# Fitting an antibody to a charged helix and a nonpolar patch

A site that mixes charged and nonpolar side chains poses a chemical problem: a binder must cover the greasy surface while finding partners for the charges it takes out of water. The target here, a translation elongation factor IF5A C-terminal domain-containing protein from Rachicladosporium, presents a helix bearing lysine, arginine and aspartate beside a patch of leucine, phenylalanine and valine.

Target sequence: MADEAQPVDRKRELQLSTLKDDGTLVLLNPDGSTYDDLKLPDNDTGKRIKKLYDLGHIFNVVVQTDDNGKDEVVDVVGTS

Starting antibody Fv: VH: QVQLQESGAEVMKPGASVKISCKATGYISEGDLMEWVKQRPGHGLEWIGEILLYFQAKYYNEKFKGKATFTADTSSNTAYMQLSSLTSEDSAVYYCARSPGDTTYWGQGTTLTVSS VL: DIELTQSPATLSVTPGDSVSLSCRASQSVSNDLHWYQQKSHESPRLLIKYATNLMSGIPSRFSGSGSGTDFTLSINSVETEDFGMYFCQQSDDNRNTFGGGTKLEIK

Here is the predicted structure of the unmutated complex.
Amino acid sequence: MADEAQPVDRKRELQLSTLKDDGTLVLLNPDGSTYDDLKLPDNDTGKRIKKLYDLGHIFNVVVQTDDNGKDEVVDVVGTS
Amino acid sequence: QVQLQESGAEVMKPGASVKISCKATGYISEGDLMEWVKQRPGHGLEWIGEILLYFQAKYYNEKFKGKATFTADTSSNTAYMQLSSLTSEDSAVYYCARSPGDTTYWGQGTTLTVSS
Amino acid sequence: DIELTQSPATLSVTPGDSVSLSCRASQSVSNDLHWYQQKSHESPRLLIKYATNLMSGIPSRFSGSGSGTDFTLSINSVETEDFGMYFCQQSDDNRNTFGGGTKLEIK
């Protein structure tokens, strides 16, 4: 049985355009379209996202896709 | 072994300023933050504030605004806290801490003694 | 300001006893409540994050429960290395506060 796949390869960095009042993250795909299916997570990462957004920083949100194809927010990183 | 190394103990006179360093070793993600905590005997623990190291985004406990100033040098993964206008109330052990993922790391503590 | 009241201030127990430490918040902090241990002359160590999440490397005899305003740290069968101070911390809304602590000491 093959069981060596790691989900790290399924990470992508999307710029945060807007954090809506209801917690919706409006993320920008590389082609400029929006991805707004995700909510601000209720954990340390979510707190960091809100802090950076409230201060007006420009940054990327790291989105990880699990084995079932479900996306979750896992980190913040700078734009390069 | 040591994930957070703080600078050594300080003995200072009232009215002076001091800068305490906290160097992180190992992998540091851009989303990591460093917290600062004060501990006086008989007064427990007080949260001073935090800095997101890469972004240099800073948050202070209101009690410590004007007393503490955070900076960071991301090339050396070092956070700094400056304490100004020292009084005897500033005599304490000062810790830095970071909590990546489901682990946490604390510095060894920096003892500050302010005496005339 | 959110005040955290820990009780009792001191617990005197024999190794092997099971204990519960209380932390009460002056207003709801949801599950943003964390537990620390501090042994004499050591830095604090995070035991429990977000009320119930046991940190990596912490013995399973430690557990946390509660939400809102009432939180409990339980130690099942205290070991000699467990003696020291225990603090709760809340991190809701960018304003972190610590409780005054409970001292766990040998009887």

All structures and binding outcomes here are computed predictions, with no measurements behind them. Residues are numbered sequentially along each chain, rather than by an antibody scheme.

At the start, the heavy chain meets target R48, K51 and the surface around L52, F59 and V77, while the light chain meets target N43, D44 and K47. Each mutant is built on and compared with the best design so far, called the reference.

## 1. Heavy-chain F55I

The heavy-chain F55I substitution is predicted to decrease affinity for the target. In the reference, this CDR-H2 phenylalanine lies against target L52, F59, V77 and G78. The shorter, branched isoleucine probably cannot cover the same surface, though the mutant cannot be placed reliably enough to show this. The starting design remains the reference.

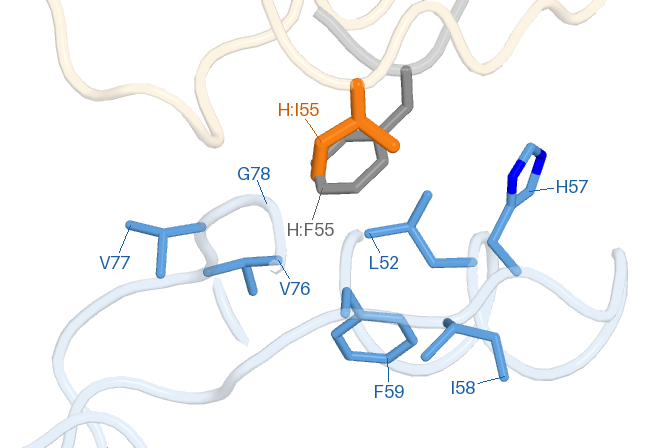
Heavy-chain F55I near target L52, F59, V77 and G78, with the old side chain gray, the new one orange and target residues blue. Here and below, any dashes link polar atoms that lie close in one sampled model; some don't hold up in repeat predictions, and the text doesn't count them.

## 2. Light-chain N31K + D92Y

Light-chain N31K + D92Y is expected to help binding. Neither position, in CDR-L1 and CDR-L3 respectively, touches the target consistently before or after, so contacts do not explain the gain. The pair makes the binder more positive and adds an aromatic ring, but the effects cannot be separated. Both substitutions are carried forward.

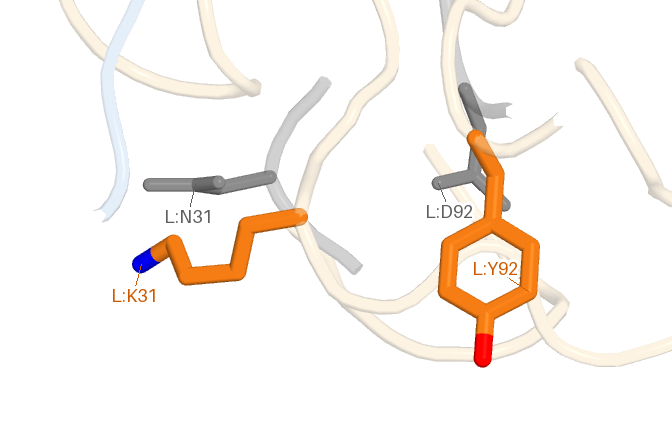
Light-chain N31K + D92Y, with no target residue near enough to draw.

## 3. Heavy-chain G31I + light-chain Y50E

Consider heavy-chain G31I + light-chain Y50E. Relative to the reference, modelled affinity is sharply lowered. The CDR-H1 glycine normally hydrogen-bonds through its backbone to target R48, while the CDR-L2 tyrosine rests on target N43 and K47 and hydrogen-bonds to D44. The mutant has no dependable binding geometry. Isoleucine may crowd the loop, and glutamate may repel target D44. Neither is kept.

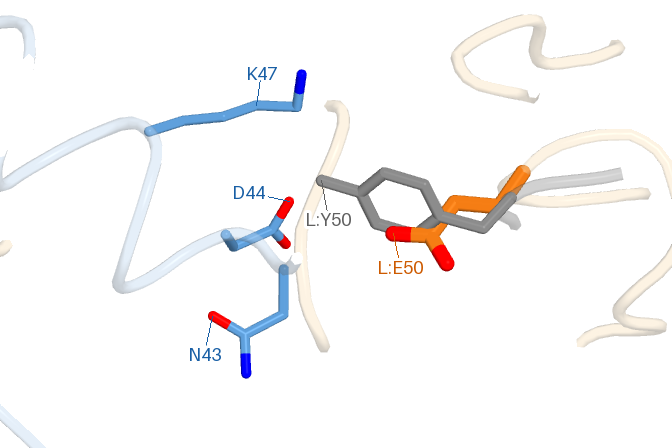
Light-chain Y50E beside target N43, D44 and K47.

## 4. Heavy-chain G31T + F55I

Here is the prediction for heavy-chain G31T + F55I: binding is far down. The substitutions replace the glycine that bonds to target R48 and the ring covering the nonpolar patch, and the resulting placement is uncertain. F55I alone carries a smaller penalty in the starting design, which suggests that threonine adds its own cost, perhaps by restricting the backbone. The reference stands.

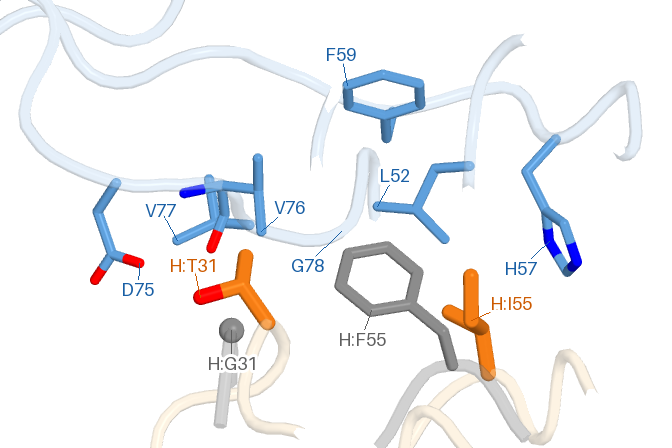
Heavy-chain G31T + F55I, laid onto the reference pose, near target L52, F59 and D75 to G78.

## 5. Heavy-chain E30M + F55V + light-chain K49R

Predicted affinity after heavy-chain E30M + F55V + light-chain K49R is reduced. Methionine spreads over target L52, F59, V77 and G78 but gives up glutamate's hydrogen bond to the G78 backbone. Valine reaches only target L52 and H57, while arginine preserves the framework salt bridge to target D44.

Elsewhere, heavy-chain S99 gains a backbone hydrogen bond to target R48, and heavy-chain A57 leaves target H57. Covering the patch from another loop apparently does not repay the losses, and the mutant is dropped.

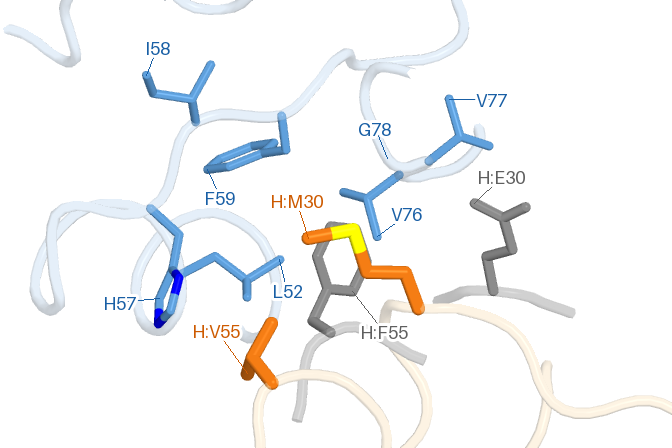
Heavy-chain E30M + F55V with target L52, H57, F59, V77 and G78.

## 6. Heavy-chain F55M

The heavy-chain F55M substitution decreases the binder's computed affinity. Methionine still touches target L52, V77 and G78 but misses F59. Heavy-chain E30 and L52 also lose their packing against target V77 and R48 respectively, although light-chain D32 gains some against target K47. A flexible nonpolar chain seems an incomplete replacement for a flat ring, so phenylalanine stays.

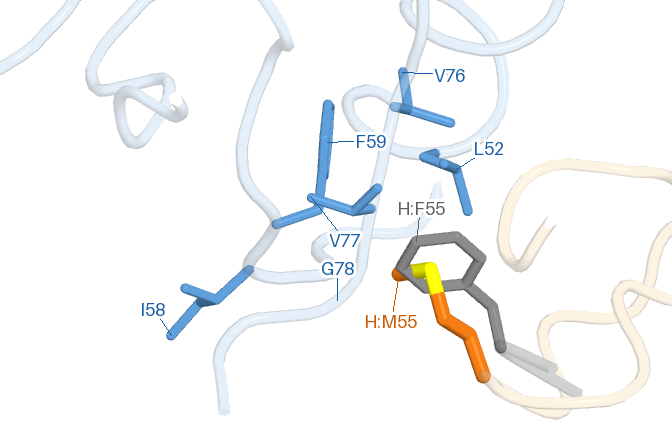
Heavy-chain F55M among target L52, F59, V77 and G78.

## 7. Light-chain D32P + Y50Q

Light-chain D32P + Y50Q is predicted to hurt binding. Proline removes the CDR-L1 salt bridge to target K47, along with a potentially repulsive approach to target D42. Glutamine only grazes target N43 and lacks the tyrosine's hydrogen bonds to D44. A new hydrogen bond from heavy-chain S29 to target D75 appears too little to compensate, and the reference is unchanged.

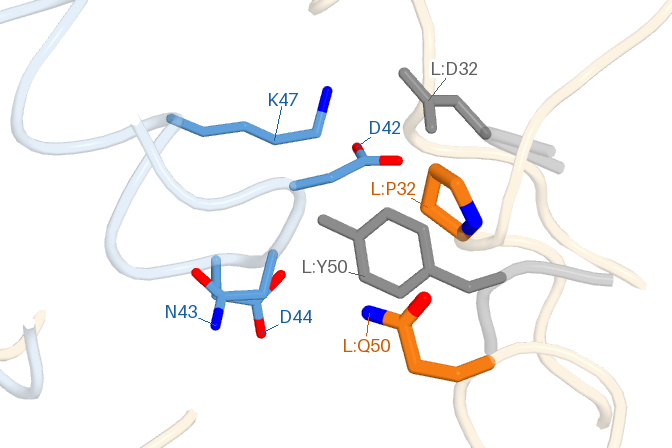
Light-chain D32P + Y50Q facing target D42, N43, D44 and K47.

## 8. Heavy-chain G31F + E50Y + A57S

Consider heavy-chain G31F + E50Y + A57S. Expected affinity falls far below that of the reference. There, the glycine bonds to target R48, the glutamate pairs with target K51, and the alanine touches target H57. No trustworthy complex emerges for the mutant. Added bulk at the glycine and a lost salt bridge are both plausible causes, but neither is isolated. All three substitutions are discarded.

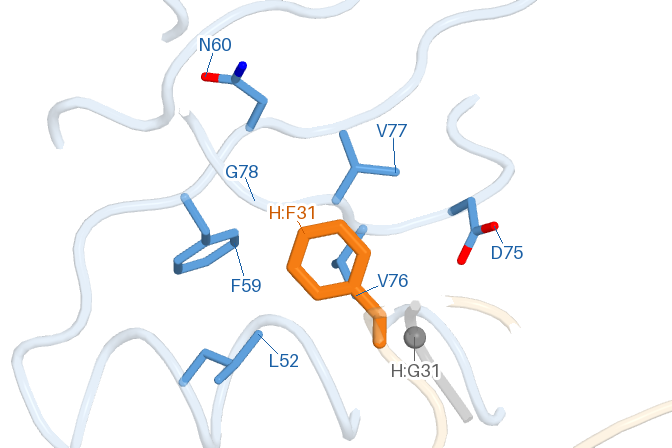
Heavy-chain G31F, laid onto the reference pose, near target L52, F59, N60 and D75 to G78.

## 9. Heavy-chain L52I + L53P

The call for heavy-chain L52I + L53P is that predicted binding is up. Isoleucine sits against target R48 and L52 just as leucine does, and heavy-chain position 53 makes no lasting target contact in either form. The contacts therefore leave the gain unexplained. A beta-branched residue followed by proline might stiffen CDR-H2 in a useful shape. Both enter the reference.

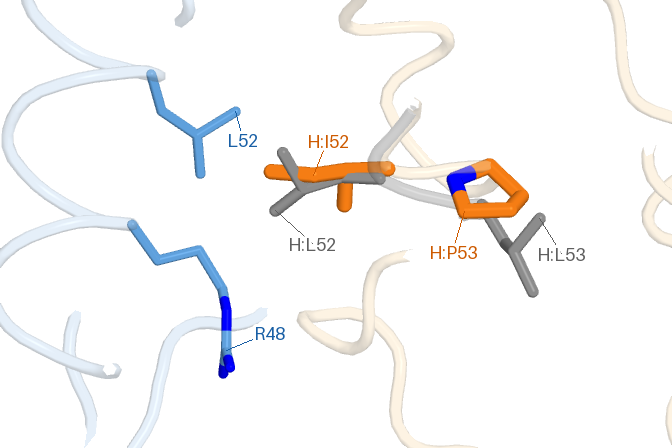
Heavy-chain L52I + L53P next to target R48 and L52.

## 10. Light-chain D32S

After light-chain D32S, computed affinity is greatly reduced. The aspartate forms a salt bridge with target K47 despite lying near the like charge of target D42. Neutral serine cannot form that ion pair, and the mutant's position on the target becomes uncertain. This single substitution suggests that the attraction outweighs the repulsion, so aspartate is retained.

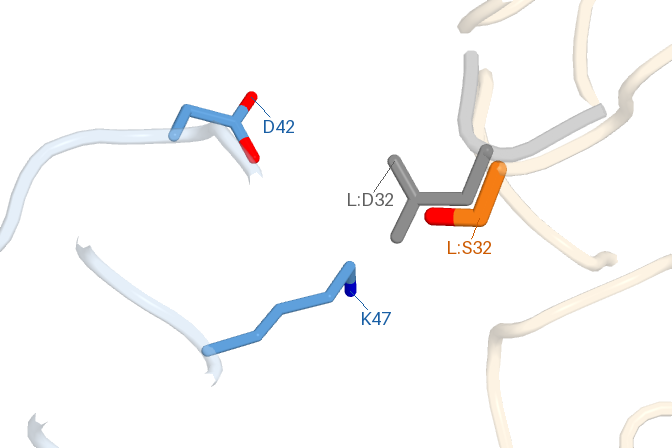
Light-chain D32S, laid onto the reference pose, with target D42 and K47.

## 11. Heavy-chain E50T + F55N

Heavy-chain E50T + F55N is predicted to decrease affinity severely. Threonine removes the charge that pairs with target K51, while asparagine puts a small polar amide where the ring meets target L52, F59 and G78. Both look chemically mismatched, though the modelled complex is too uncertain to reveal new contacts. Neither is carried forward.

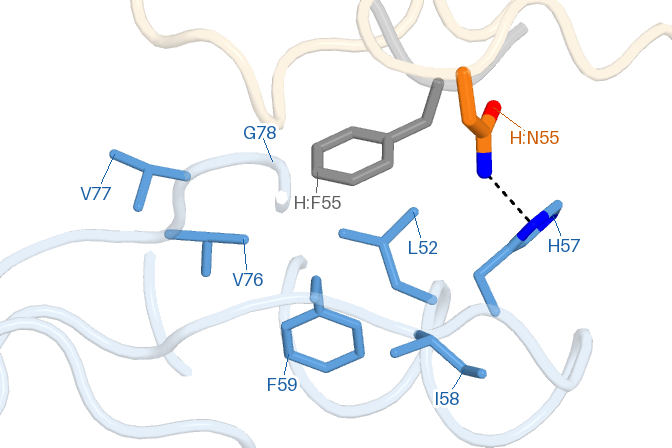
Heavy-chain F55N near target L52, H57, F59, V77 and G78.

## 12. Heavy-chain E30K + F55L

Heavy-chain E30K + F55L is expected to hurt binding badly. Lysine merely brushes target V76 and V77, losing glutamate's packing on V77 and its hydrogen bond to the G78 backbone. Leucine keeps the ring's partners, target L52, F59 and G78, and heavy-chain S29 gains a hydrogen bond to target D75. The charge reversal may be costly, but leucine may also fit those same partners less well. The reference holds.

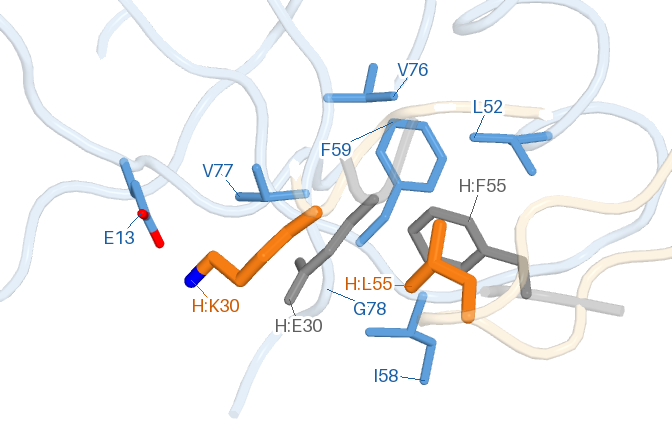
Heavy-chain E30K + F55L with target E13, L52, F59 and V76 to G78.

## 13. Light-chain Y50F

Consider light-chain Y50F. Relative to the reference, predicted affinity is lowered. The ring still lies against target N43, D44 and K47, but the hydrogen bonds to the side chain and backbone of D44 disappear. Because only a hydroxyl is removed, this is an unusually clean indication that those bonds matter. Tyrosine stays.

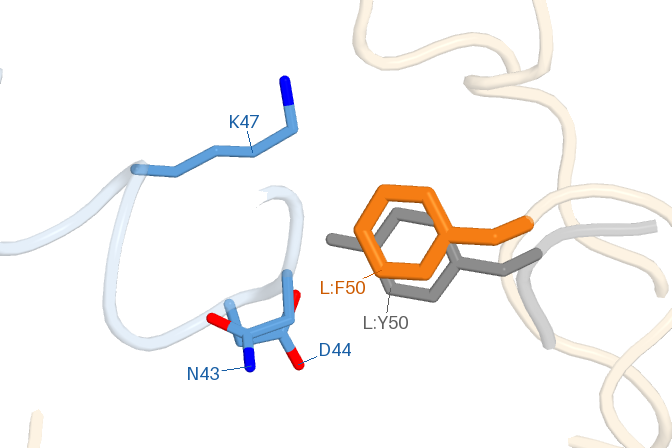
Light-chain Y50F alongside target N43, D44 and K47.

## 14. Heavy-chain A57S + light-chain K49D + Y50V

For heavy-chain A57S + light-chain K49D + Y50V, modelled binding is down. Serine turns a glancing contact with target H57 into a hydrogen bond. Light-chain position 49 switches its salt bridge from target D44 to K47, and valine keeps none of the tyrosine's contacts.

The antibody also shifts. Heavy-chain Y27 and S29 now bond to target D75, and S29 touches target R48, but heavy-chain G31 and I52 lose target R48 and heavy-chain Y54 loses target G78. The new arrangement seems a poor trade and is not adopted.

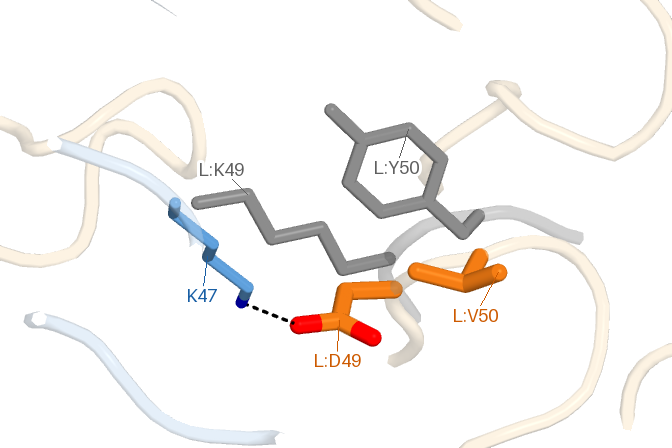
Light-chain K49D + Y50V near target K47, with the reference binder laid onto the new pose.

## 15. Heavy-chain E50D

Predicted affinity after heavy-chain E50D is improved. Aspartate keeps the salt bridge to target K51 with a side chain one methylene shorter. Meanwhile, heavy-chain D32 gains a salt bridge to target R48, and heavy-chain L33 settles against target K51. The shorter acid may let CDR-H1 fit more closely against the helix. This mutant becomes the reference.

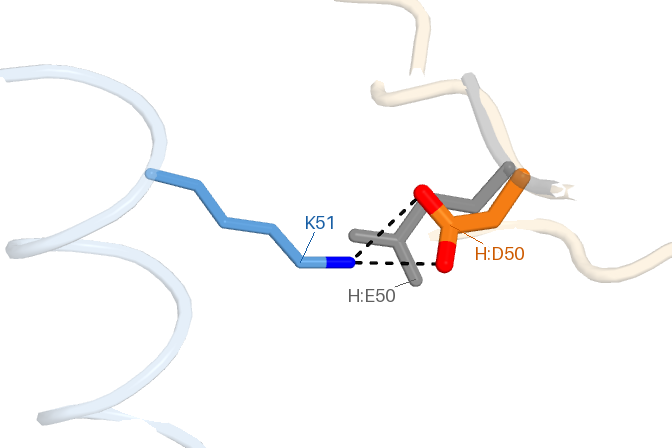
Heavy-chain E50D opposite target K51.

## 16. Heavy-chain P100V + D102N + light-chain R95E

Heavy-chain P100V + D102N + light-chain R95E increases the binder's computed affinity. None of these CDR-H3 and CDR-L3 positions holds a stable target contact before or after. However, heavy-chain D50 now packs against target K51, and light-chain N94 hydrogen-bonds to target D54 and, through its backbone, to target K51. Altered loop shape or local charge may be responsible, with no single substitution earning the credit. All three are kept.

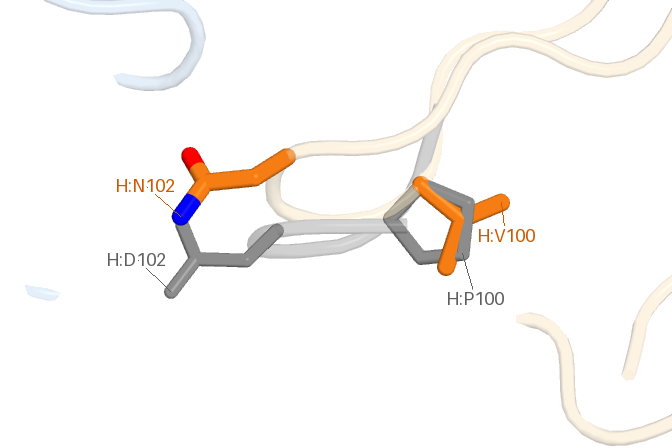
Heavy-chain P100V + D102N, with no target residue within drawing range.

## What the predictions favor at this site

Mutant 16 is the best design overall and is predicted to bind far better than the start. It carries heavy-chain E50D + L52I + L53P + P100V + D102N and light-chain N31K + D92Y + R95E.

Final sequence: VH: QVQLQESGAEVMKPGASVKISCKATGYISEGDLMEWVKQRPGHGLEWIGDIIPYFQAKYYNEKFKGKATFTADTSSNTAYMQLSSLTSEDSAVYYCARSVGNTTYWGQGTTLTVSS VL: DIELTQSPATLSVTPGDSVSLSCRASQSVSKDLHWYQQKSHESPRLLIKYATNLMSGIPSRFSGSGSGTDFTLSINSVETEDFGMYFCQQSYDNENTFGGGTKLEIK

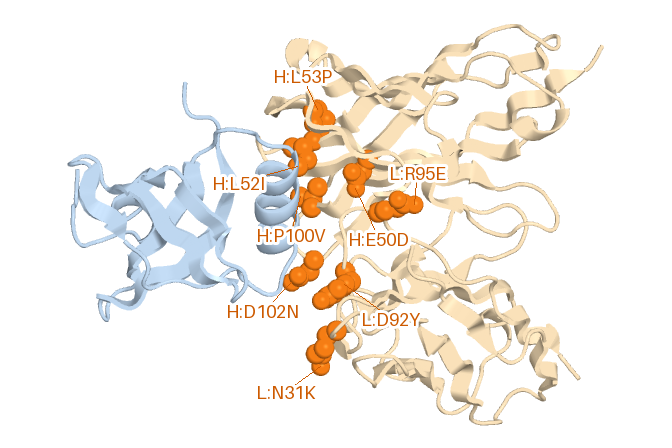
The whole final complex, with the target pale blue, the binder pale orange and side chains that differ from the start as orange spheres.

The predictions favor acids facing the helix's positive charges: light-chain D32 for target K47, heavy-chain D32 for target R48, and aspartate over glutamate at heavy-chain position 50 for target K51. Target D44 is served by the positive charge of light-chain K49 and the hydroxyl of light-chain Y50. The nonpolar patch prefers the aromatic ring of heavy-chain F55, with heavy-chain I52 packing alongside. Heavy-chain E30 and G31 look worth preserving, although they are replaced only in combination with other substitutions.

The models argue against trading either ring for an aliphatic or small polar side chain, removing the tyrosine hydroxyl, neutralizing the acids that meet lysines, or adding bulk at the glycine. They favor keeping this chemistry intact while adjusting side-chain length and the surrounding loops.